# Nanobody replacements at the surface of an AIG2-like protein

The target was a gamma-glutamylcyclotransferase AIG2-like domain-containing protein from Gammaproteobacteria. Its site consisted of strands and adjoining loops, rich in polar and charged side chains.

Target sequence: MIYLRYLLLGTTGTTLAVFGYLWLTLLSPFTYHPPEGLPTIKSGEHQVFVYGTLRYPLVRWLVYGRTGNPEPATLEGYRRKALDLATAPKGKVEGLLLRVSAKELARLDRYERLGIRYERTRETLSNGQQVWAYRRL

Starting binder, a 119-residue nanobody: DVQLVESGGGLVQAGGSLRLSCAASGFTVSKVDMYWGRQAPGKGREWVSGIMWDDGDTAYAKSVKGRFTISRDNAKNTLYLQMNNLKPEDTALYYCARPDPERPSKLYWGQGTQVTVSS

In silico complex, binder last:
């Protein structure tokens, strides 16, 4: 009985520590210090093309609090290179188009470490729509 | 209630200019991205230009960059396409568009205005 209690406490403590570490390193506002000069996000609806981890509903829920109902979309002129895009004139990348508020876009920027790991650029979908996308710096 | 009505098309000689208009109703032009597209005879519809709602940034297809200029007049709720140095390959039915309110990965298109460029 005593060893079961210690085992439960140990596994609970480890789980909380792992969750806390992931929160601090990936999601927390306290570990992201945006560089100066990043543009202000205007209030309204923004469209974001995602091709990596943000394609998973759990990741979106953790980052900005909802899974949404994103639609499939295709980005031309690139190919997927790990968690980034590489220029490829005849290439296509399949992904999802997110509709997000300004607050949600700010959380995406934090998740992507905008200005440190990623930049947010306008990219052209196959139908000509101009959307945000994250590309590694 | 969303409606897009294009006008200003016509017949023009190569090297000439036209200005297309797109009168929008049922929404505010300055609050959504707006686009121009075209469809040449026997071809699929292609995008031409876009203007972004949030910062007014513009984008152009390679084939028209430097010759066409997209703009909007928020007071008139109208989108424009100034087409200069027109070429016979610019002959097409020209449409304005916005992201579809229900399925924003798709575009909602107007009826179109015909532009014909003679050689």
């Amino acid at each position: 009985m005593i060893y079961l209690r210690y085992l439960l406490l140990g596994t609970t403590g480890t789980t909380l520590a792992v969750f806390g570490y992931l929160w601090l390193t990936l999601l927390s506002p306290f570990t992201y210090h945006p560089p100066e000069g990043l543009p202000t996000i205007k209030s309204g609806e923004h469209q974001v093309f995602v091709y990596g981890t943000l394609r998973y509903p759990l990741v979106r829920w953790l980052v900005y609090g909802r899974t949404g109902n994103p639609e499939p979309a295709t980005l031309e002129g690139y190919r997927r290179k790990a968690l980034d895009l590489a220029t490829a004139p005849k290439g296509k990348v399949e992904g999802l188009l997110l509709r997000v508020s300004a607050k949600e876009l700010a959380r995406l920027d934090r998740y992507e470490r905008l200005g440190i790991r990623y930049e947010r650029t306008r990219e052209t979908l196959s139908n000509g729509q101009q959307v945000w996308a994250y590309r590694r710096l | 209630d969303v409606q897009l009505v294009e006008s200003g098309g016509g017949l023009v000689q190569a090297g000439g200019s036209l200005r297309l208009s797109c009168a929008a109703s049922g929404f505010t032009v300055s609050k959504v991205d707006m686009y121009w597209g075209r469809q040449a005879p026997g071809k699929g519809r292609e995008w031409v230009s876009g203007i972004m709602w949030d910062d007014g940034d513009t984008a152009y297809a390679k084939s028209v960059k430097g010759r066409f200029t997209i703009s909007r007049d928020n007071a008139k709720n109208t989108l424009y396409l100034q087409m200069n140095n027109l070429k016979p390959e610019d002959t097409a039915l020209y449409y304005c568009a916005r992201p579809d309110p229900e399925r924003p990965s798709k575009l909602y298109w107007g009826q179109g205005t015909q532009v014909t460029v003679s050689s």

All structures and binding outcomes here came from computation, not experiment. Numbering is sequential along each chain, and residues belong to the binder unless marked as the target's. Each design was built on and compared with the best so far, the incumbent.

## Design 1

M52Q+E102K+R103N+S105A made predicted affinity fall sharply, leaving no reliable pose. Arg103 had formed a salt bridge with target Glu71, and Met52 had rested against target Arg122 and Gln130. Losing either the charge pair or the nonpolar packing could have contributed.

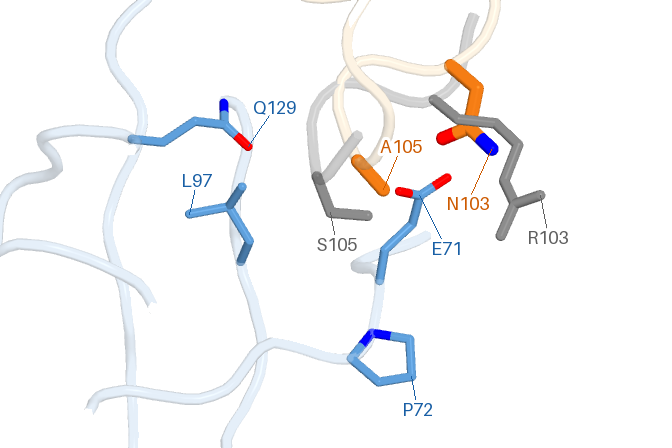
S105A and R103N overlaid on the incumbent's pose near target Glu71 and Leu97, with old side chains gray, new ones orange and target residues blue. Only one of the repeated predictions is pictured each time, with dashes for its possible hydrogen bonds; only those that persist from model to model count as bonds in the text.

## Design 2

With Y35T+W53Q+P104H+K106Y, the modelled interaction got much weaker, and the binder could not be placed with confidence. Tyr35 and Trp53 had hydrogen-bonded to the target backbone at Gln130 and Glu45, respectively. Smaller side chains probably could not reproduce their combination of reach and ring packing.

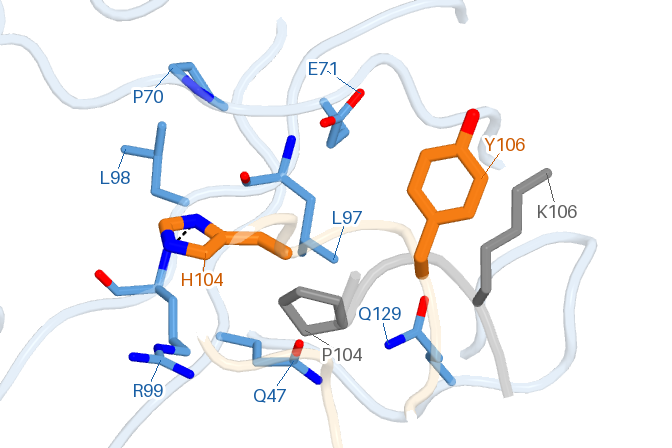
P104H and K106Y near target Gln47, Arg99 and Gln129.

## Design 3

The predicted effect of A59P+P104N was positive, and this became the incumbent. Pro59 lay against target Gln130, as alanine had. In CDR3, Asn104 kept hydrogen bonds to target Gln47 and Gln129 and added packing on target Leu97, while the Pro101 backbone gained a bond to target Arg99. Removing the rigid proline at 104 may have let the loop settle, though neither replacement was tested alone.

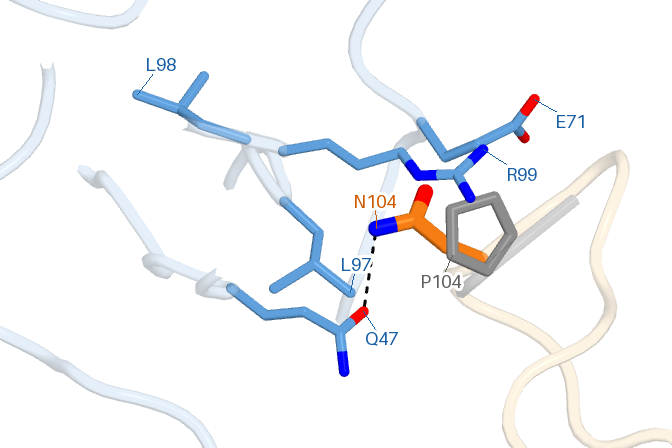
P104N among target Gln47, Leu97 and Arg99.

## Design 4

D54E+D55G+R103N+L107Y had a strongly negative predicted effect and gave no dependable structure. Asp54 and Asp55 had both paired with target Arg122, and Arg103 with target Glu71. Two of those binder charges disappeared, plausibly loosening both CDR2 and CDR3.

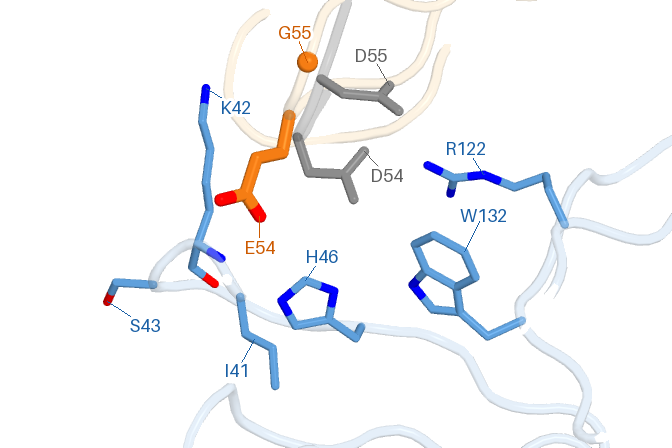
D54E and D55G overlaid on the incumbent's pose near target Lys42 and Arg122.

## Design 5

Predicted affinity fell steeply with M52E+W53L+R103Y+N104Q, and the binding geometry was uncertain. Trp53 had covered the target from Lys42 to His46, whereas leucine offered less surface and no side-chain hydrogen-bond donor. Tyr103 also lacked the charge to pair with target Glu71.

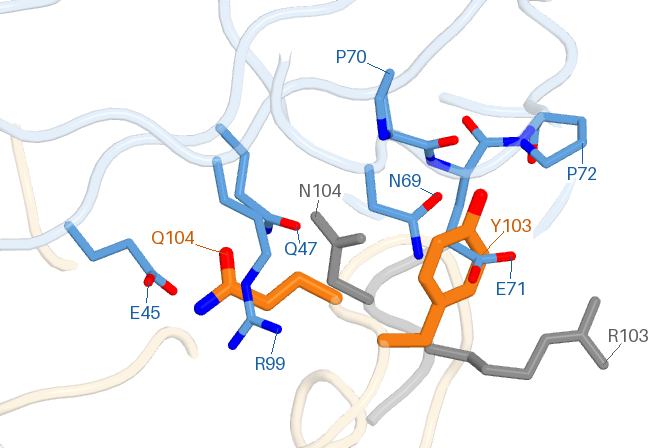
N104Q and R103Y overlaid on the incumbent's pose near target Gln47 and Glu71.

## Design 6

With D33N+M52W+S105A, the modelled interaction got stronger, and all three were carried forward. Trp52 retained methionine's contacts with target Arg122 and Gln130 and extended to target Val131 and Trp132, suggesting that a broad ring suited this strand surface. Asn33 hydrogen-bonded to the backbone of target Gln130, a residue the aspartate had only grazed. Ala105 gave up serine's bond to target Pro72 but made backbone bonds to target Glu71 and Gln129. The individual contributions could not be separated.

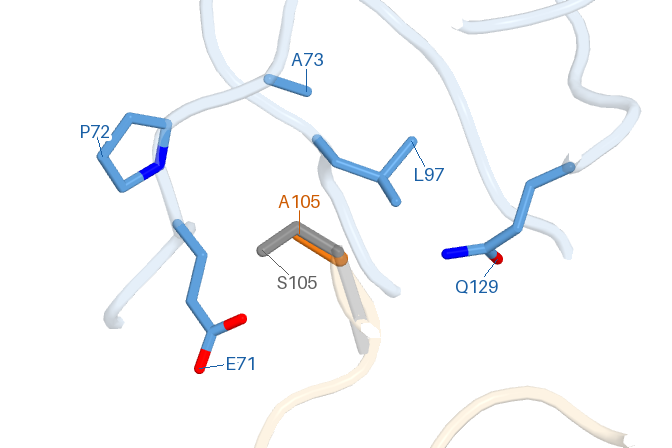
S105A beside target Glu71, Pro72 and Leu97.

## Design 7

W52N+D100G+N104D made the modelled interaction far weaker. Of the tryptophan's contacts, Asn52 kept only target Gln130. Asp104 moved to target Asn69, abandoning target Gln47, Leu97, Arg99 and Gln129. Gly100 gained a backbone bond to target Arg99, but binder Arg98 now lay near that same positive charge, possibly adding repulsion.

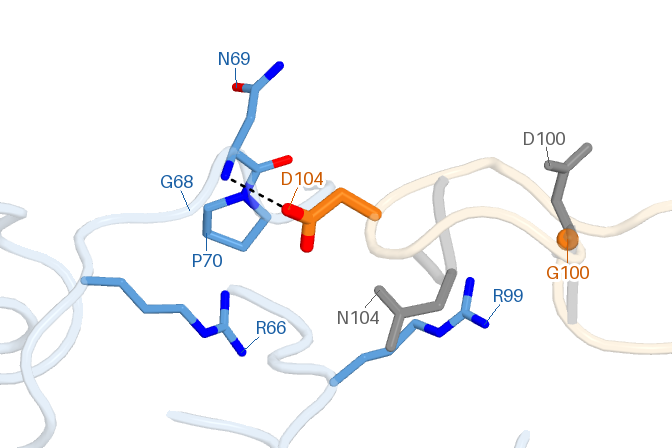
N104D and D100G near target Asn69 and Arg99, with the incumbent overlaid on the new pose.

## Design 8

K31T+D57T+K106R+L107F made predicted affinity rise, giving a new incumbent. Arg106 formed a backbone bond to target Gln129, which lysine had only brushed. Phe107 lay on target Asn127 and Gln129 like the leucine before it, its flat ring perhaps fitting these amides better. Thr57 exchanged a salt bridge with target Arg122 for packing, and position 31 had no persistent contact before or after. The contacts did not single out a cause.

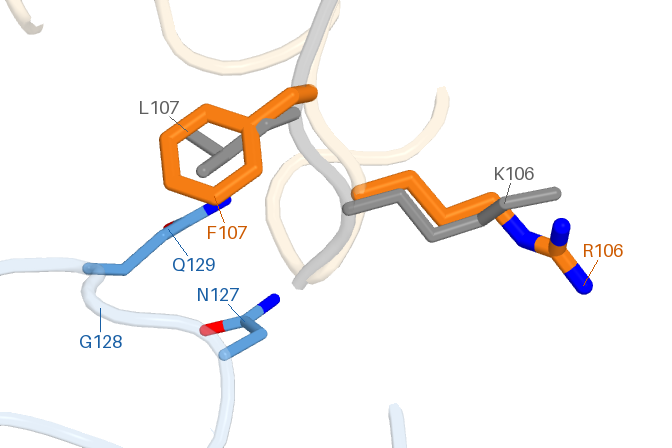
L107F and K106R beside target Asn127, Gly128 and Gln129.

## Design 9

For Y35N+W53P+N104H, the predicted effect was strongly negative, with no trustworthy pose. As in design 2, both aromatics that bonded to the target backbone were removed. Proline may also have distorted CDR2, and histidine may have fitted poorly where Asn104 had met target Leu97 and Arg99.

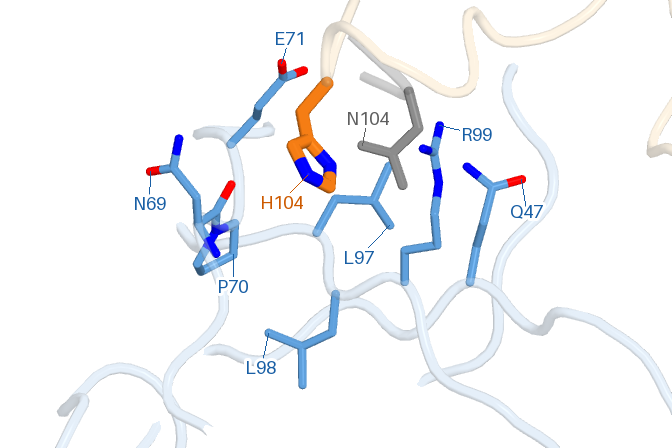
N104H overlaid on the incumbent's pose near target Gln47, Leu97 and Arg99.

## Design 10

W53N+P59Y+P101Y+N104H brought a large fall in predicted affinity and left the binder's placement unresolved. The Trp53 ring was again missing. Tyrosines also replaced the prolines that had contacted target Gln130 and Arg99, possibly adding unwanted bulk and backbone freedom.

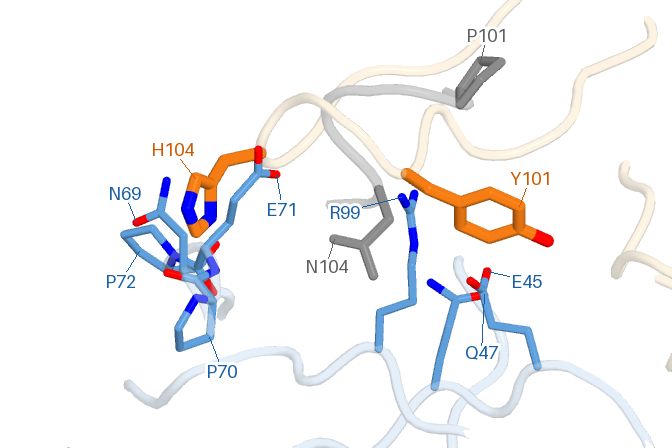
N104H and P101Y overlaid on the incumbent's pose near target Gln47 and Arg99.

## Design 11

After N33D+W52Y+W53S+N104H, the modelled interaction got much weaker. The binder adopted a different pose, with Asp33 and Tyr52 at target Arg79, Ser53 at target Lys81, and His104 at target Arg135. These contacts apparently did not compensate for losing the broad packing of both CDR2 tryptophans.

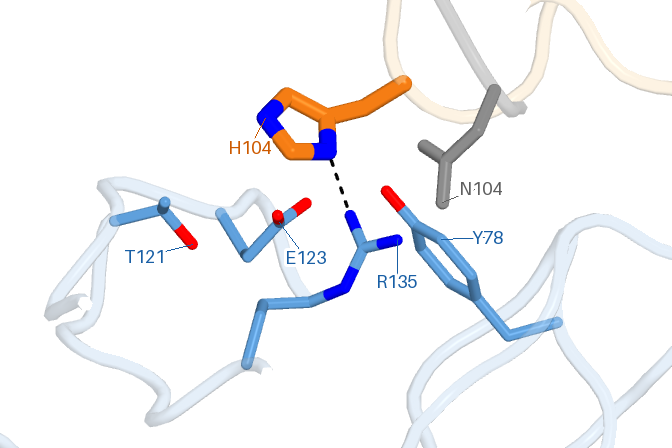
N104H near target Arg135, with the incumbent overlaid on the new pose.

## Design 12

Y35Q+P101Y had a large negative predicted effect. Tyr35 had pressed against target Gln129 and Gln130 and bonded to the latter's backbone, whereas Gln35 scarcely reached them. Trp53 also lost its hold on target Glu45. Tyr101 kept the backbone bond to target Arg99 and added packing on target Gln47, so losing Tyr35 seemed the likelier cause, although it was not isolated.

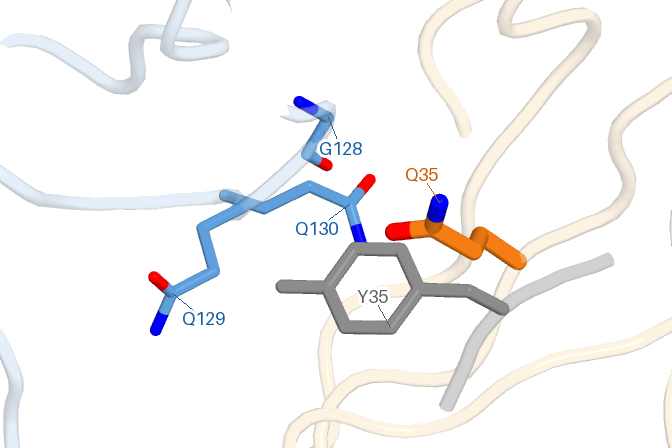
Y35Q beside target Gly128, Gln129 and Gln130.

## Design 13

With W52Q+E102K+N104I+F107L, predicted affinity fell. Gln52 hydrogen-bonded to target Gln130 but no longer reached target Val131 or Trp132. Ile104 still lay against target Leu97 and Arg99, Leu107 kept phenylalanine's partners, and Lys102 stayed peripheral. That retained packing may explain why the fall was less severe than the preceding ones.

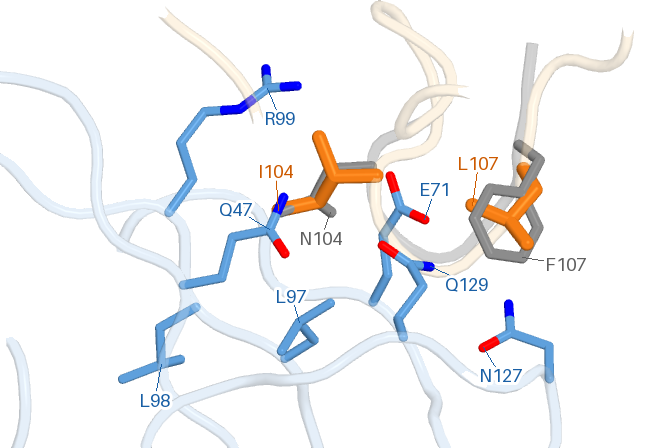
N104I and F107L near target Leu97, Arg99, Asn127 and Gln129.

## Design 14

W52D+P101E+F107R left the modelled interaction far weaker, without a credible pose. Charged groups replaced the rings that had covered the target around Trp132 and Asn127. Burying charges costs favorable interactions with water, which may have compounded the loss of packing surface.

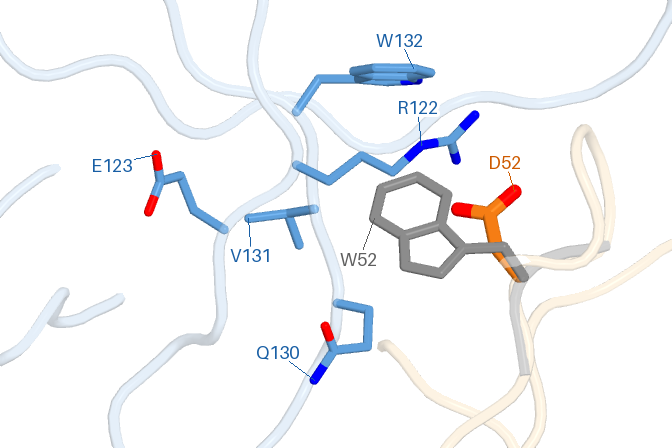
W52D overlaid on the incumbent's pose near target Arg122, Gln130 and Trp132.

## Design 15

The predicted effect of W52M+P59A+N104F was strongly negative, and no clear arrangement emerged. Met52 and Ala59 had both been compatible with the starting pose, which cast suspicion on Phe104. Its ring may have been too large beside target Gln47 and Leu97, though reduced packing at 52 could also have mattered.

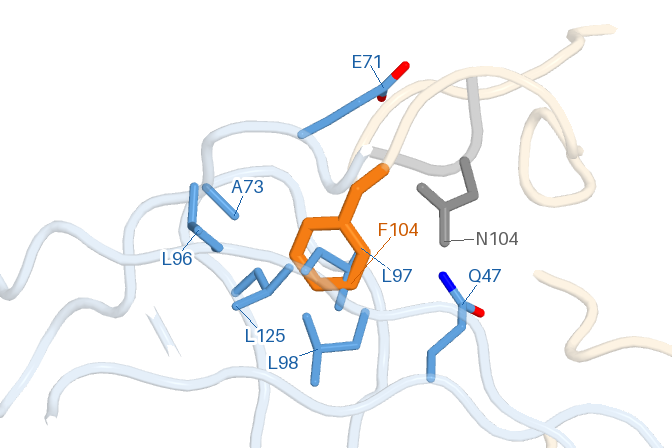
N104F overlaid on the incumbent's pose near target Gln47, Glu71 and Leu97.

## Design 16

With D55G+E102R+F107T, predicted affinity fell sharply, and the complex could not be modelled reliably. Gly55 could not form aspartate's salt bridge with target Arg122, and Thr107 offered less surface to target Asn127 and Gln129. Arg102 may also have been repelled by target Arg99, which glutamate had lightly touched.

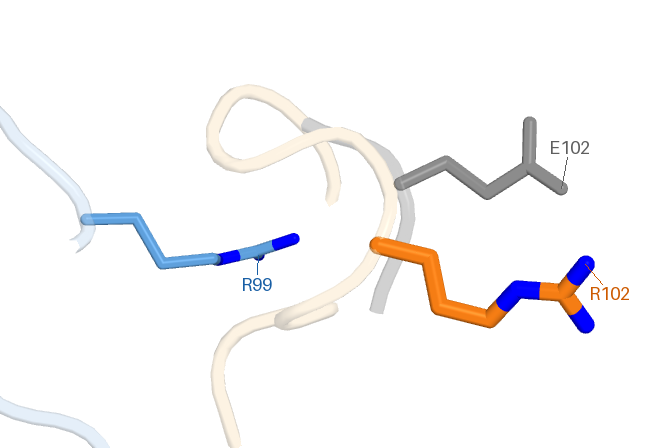
E102R overlaid on the incumbent's pose near target Arg99.

## What the predictions favored

Design 8 was the best overall, with a confidently modelled interface and far higher predicted affinity than the start. It carried K31T+D33N+M52W+D57T+A59P+P104N+S105A+K106R+L107F.

Final sequence: DVQLVESGGGLVQAGGSLRLSCAASGFTVSTVNMYWGRQAPGKGREWVSGIWWDDGTTPYAKSVKGRFTISRDNAKNTLYLQMNNLKPEDTALYYCARPDPERNARFYWGQGTQVTVSS

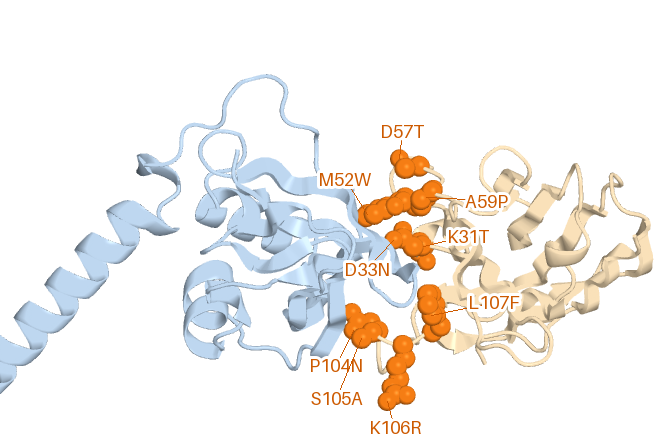
The final complex, with the target pale blue, the binder pale orange and side chains differing from the start as orange spheres.

Because replacements always came in groups, preferences at single positions remained inferences. The predictions favored aromatic packing across this polar surface: Tyr35 on target Gln129 and Gln130, Trp52 on target Arg122 and Gln130 through Trp132, Trp53 along target Lys42 through His46, and Phe107 on target Asn127 and Gln129. They also favored complementary charges, with Asp54 and Asp55 facing target Arg122 and Arg103 facing target Glu71. Compact Asn104 and Ala105 suited a CDR3 that hydrogen-bonded through its backbone.

The changes to avoid, by these predictions, were shrinking those aromatics or exchanging them for charged residues, removing the salt bridges at 55 and 103, and placing an aromatic ring, an acid or a longer amide at 104.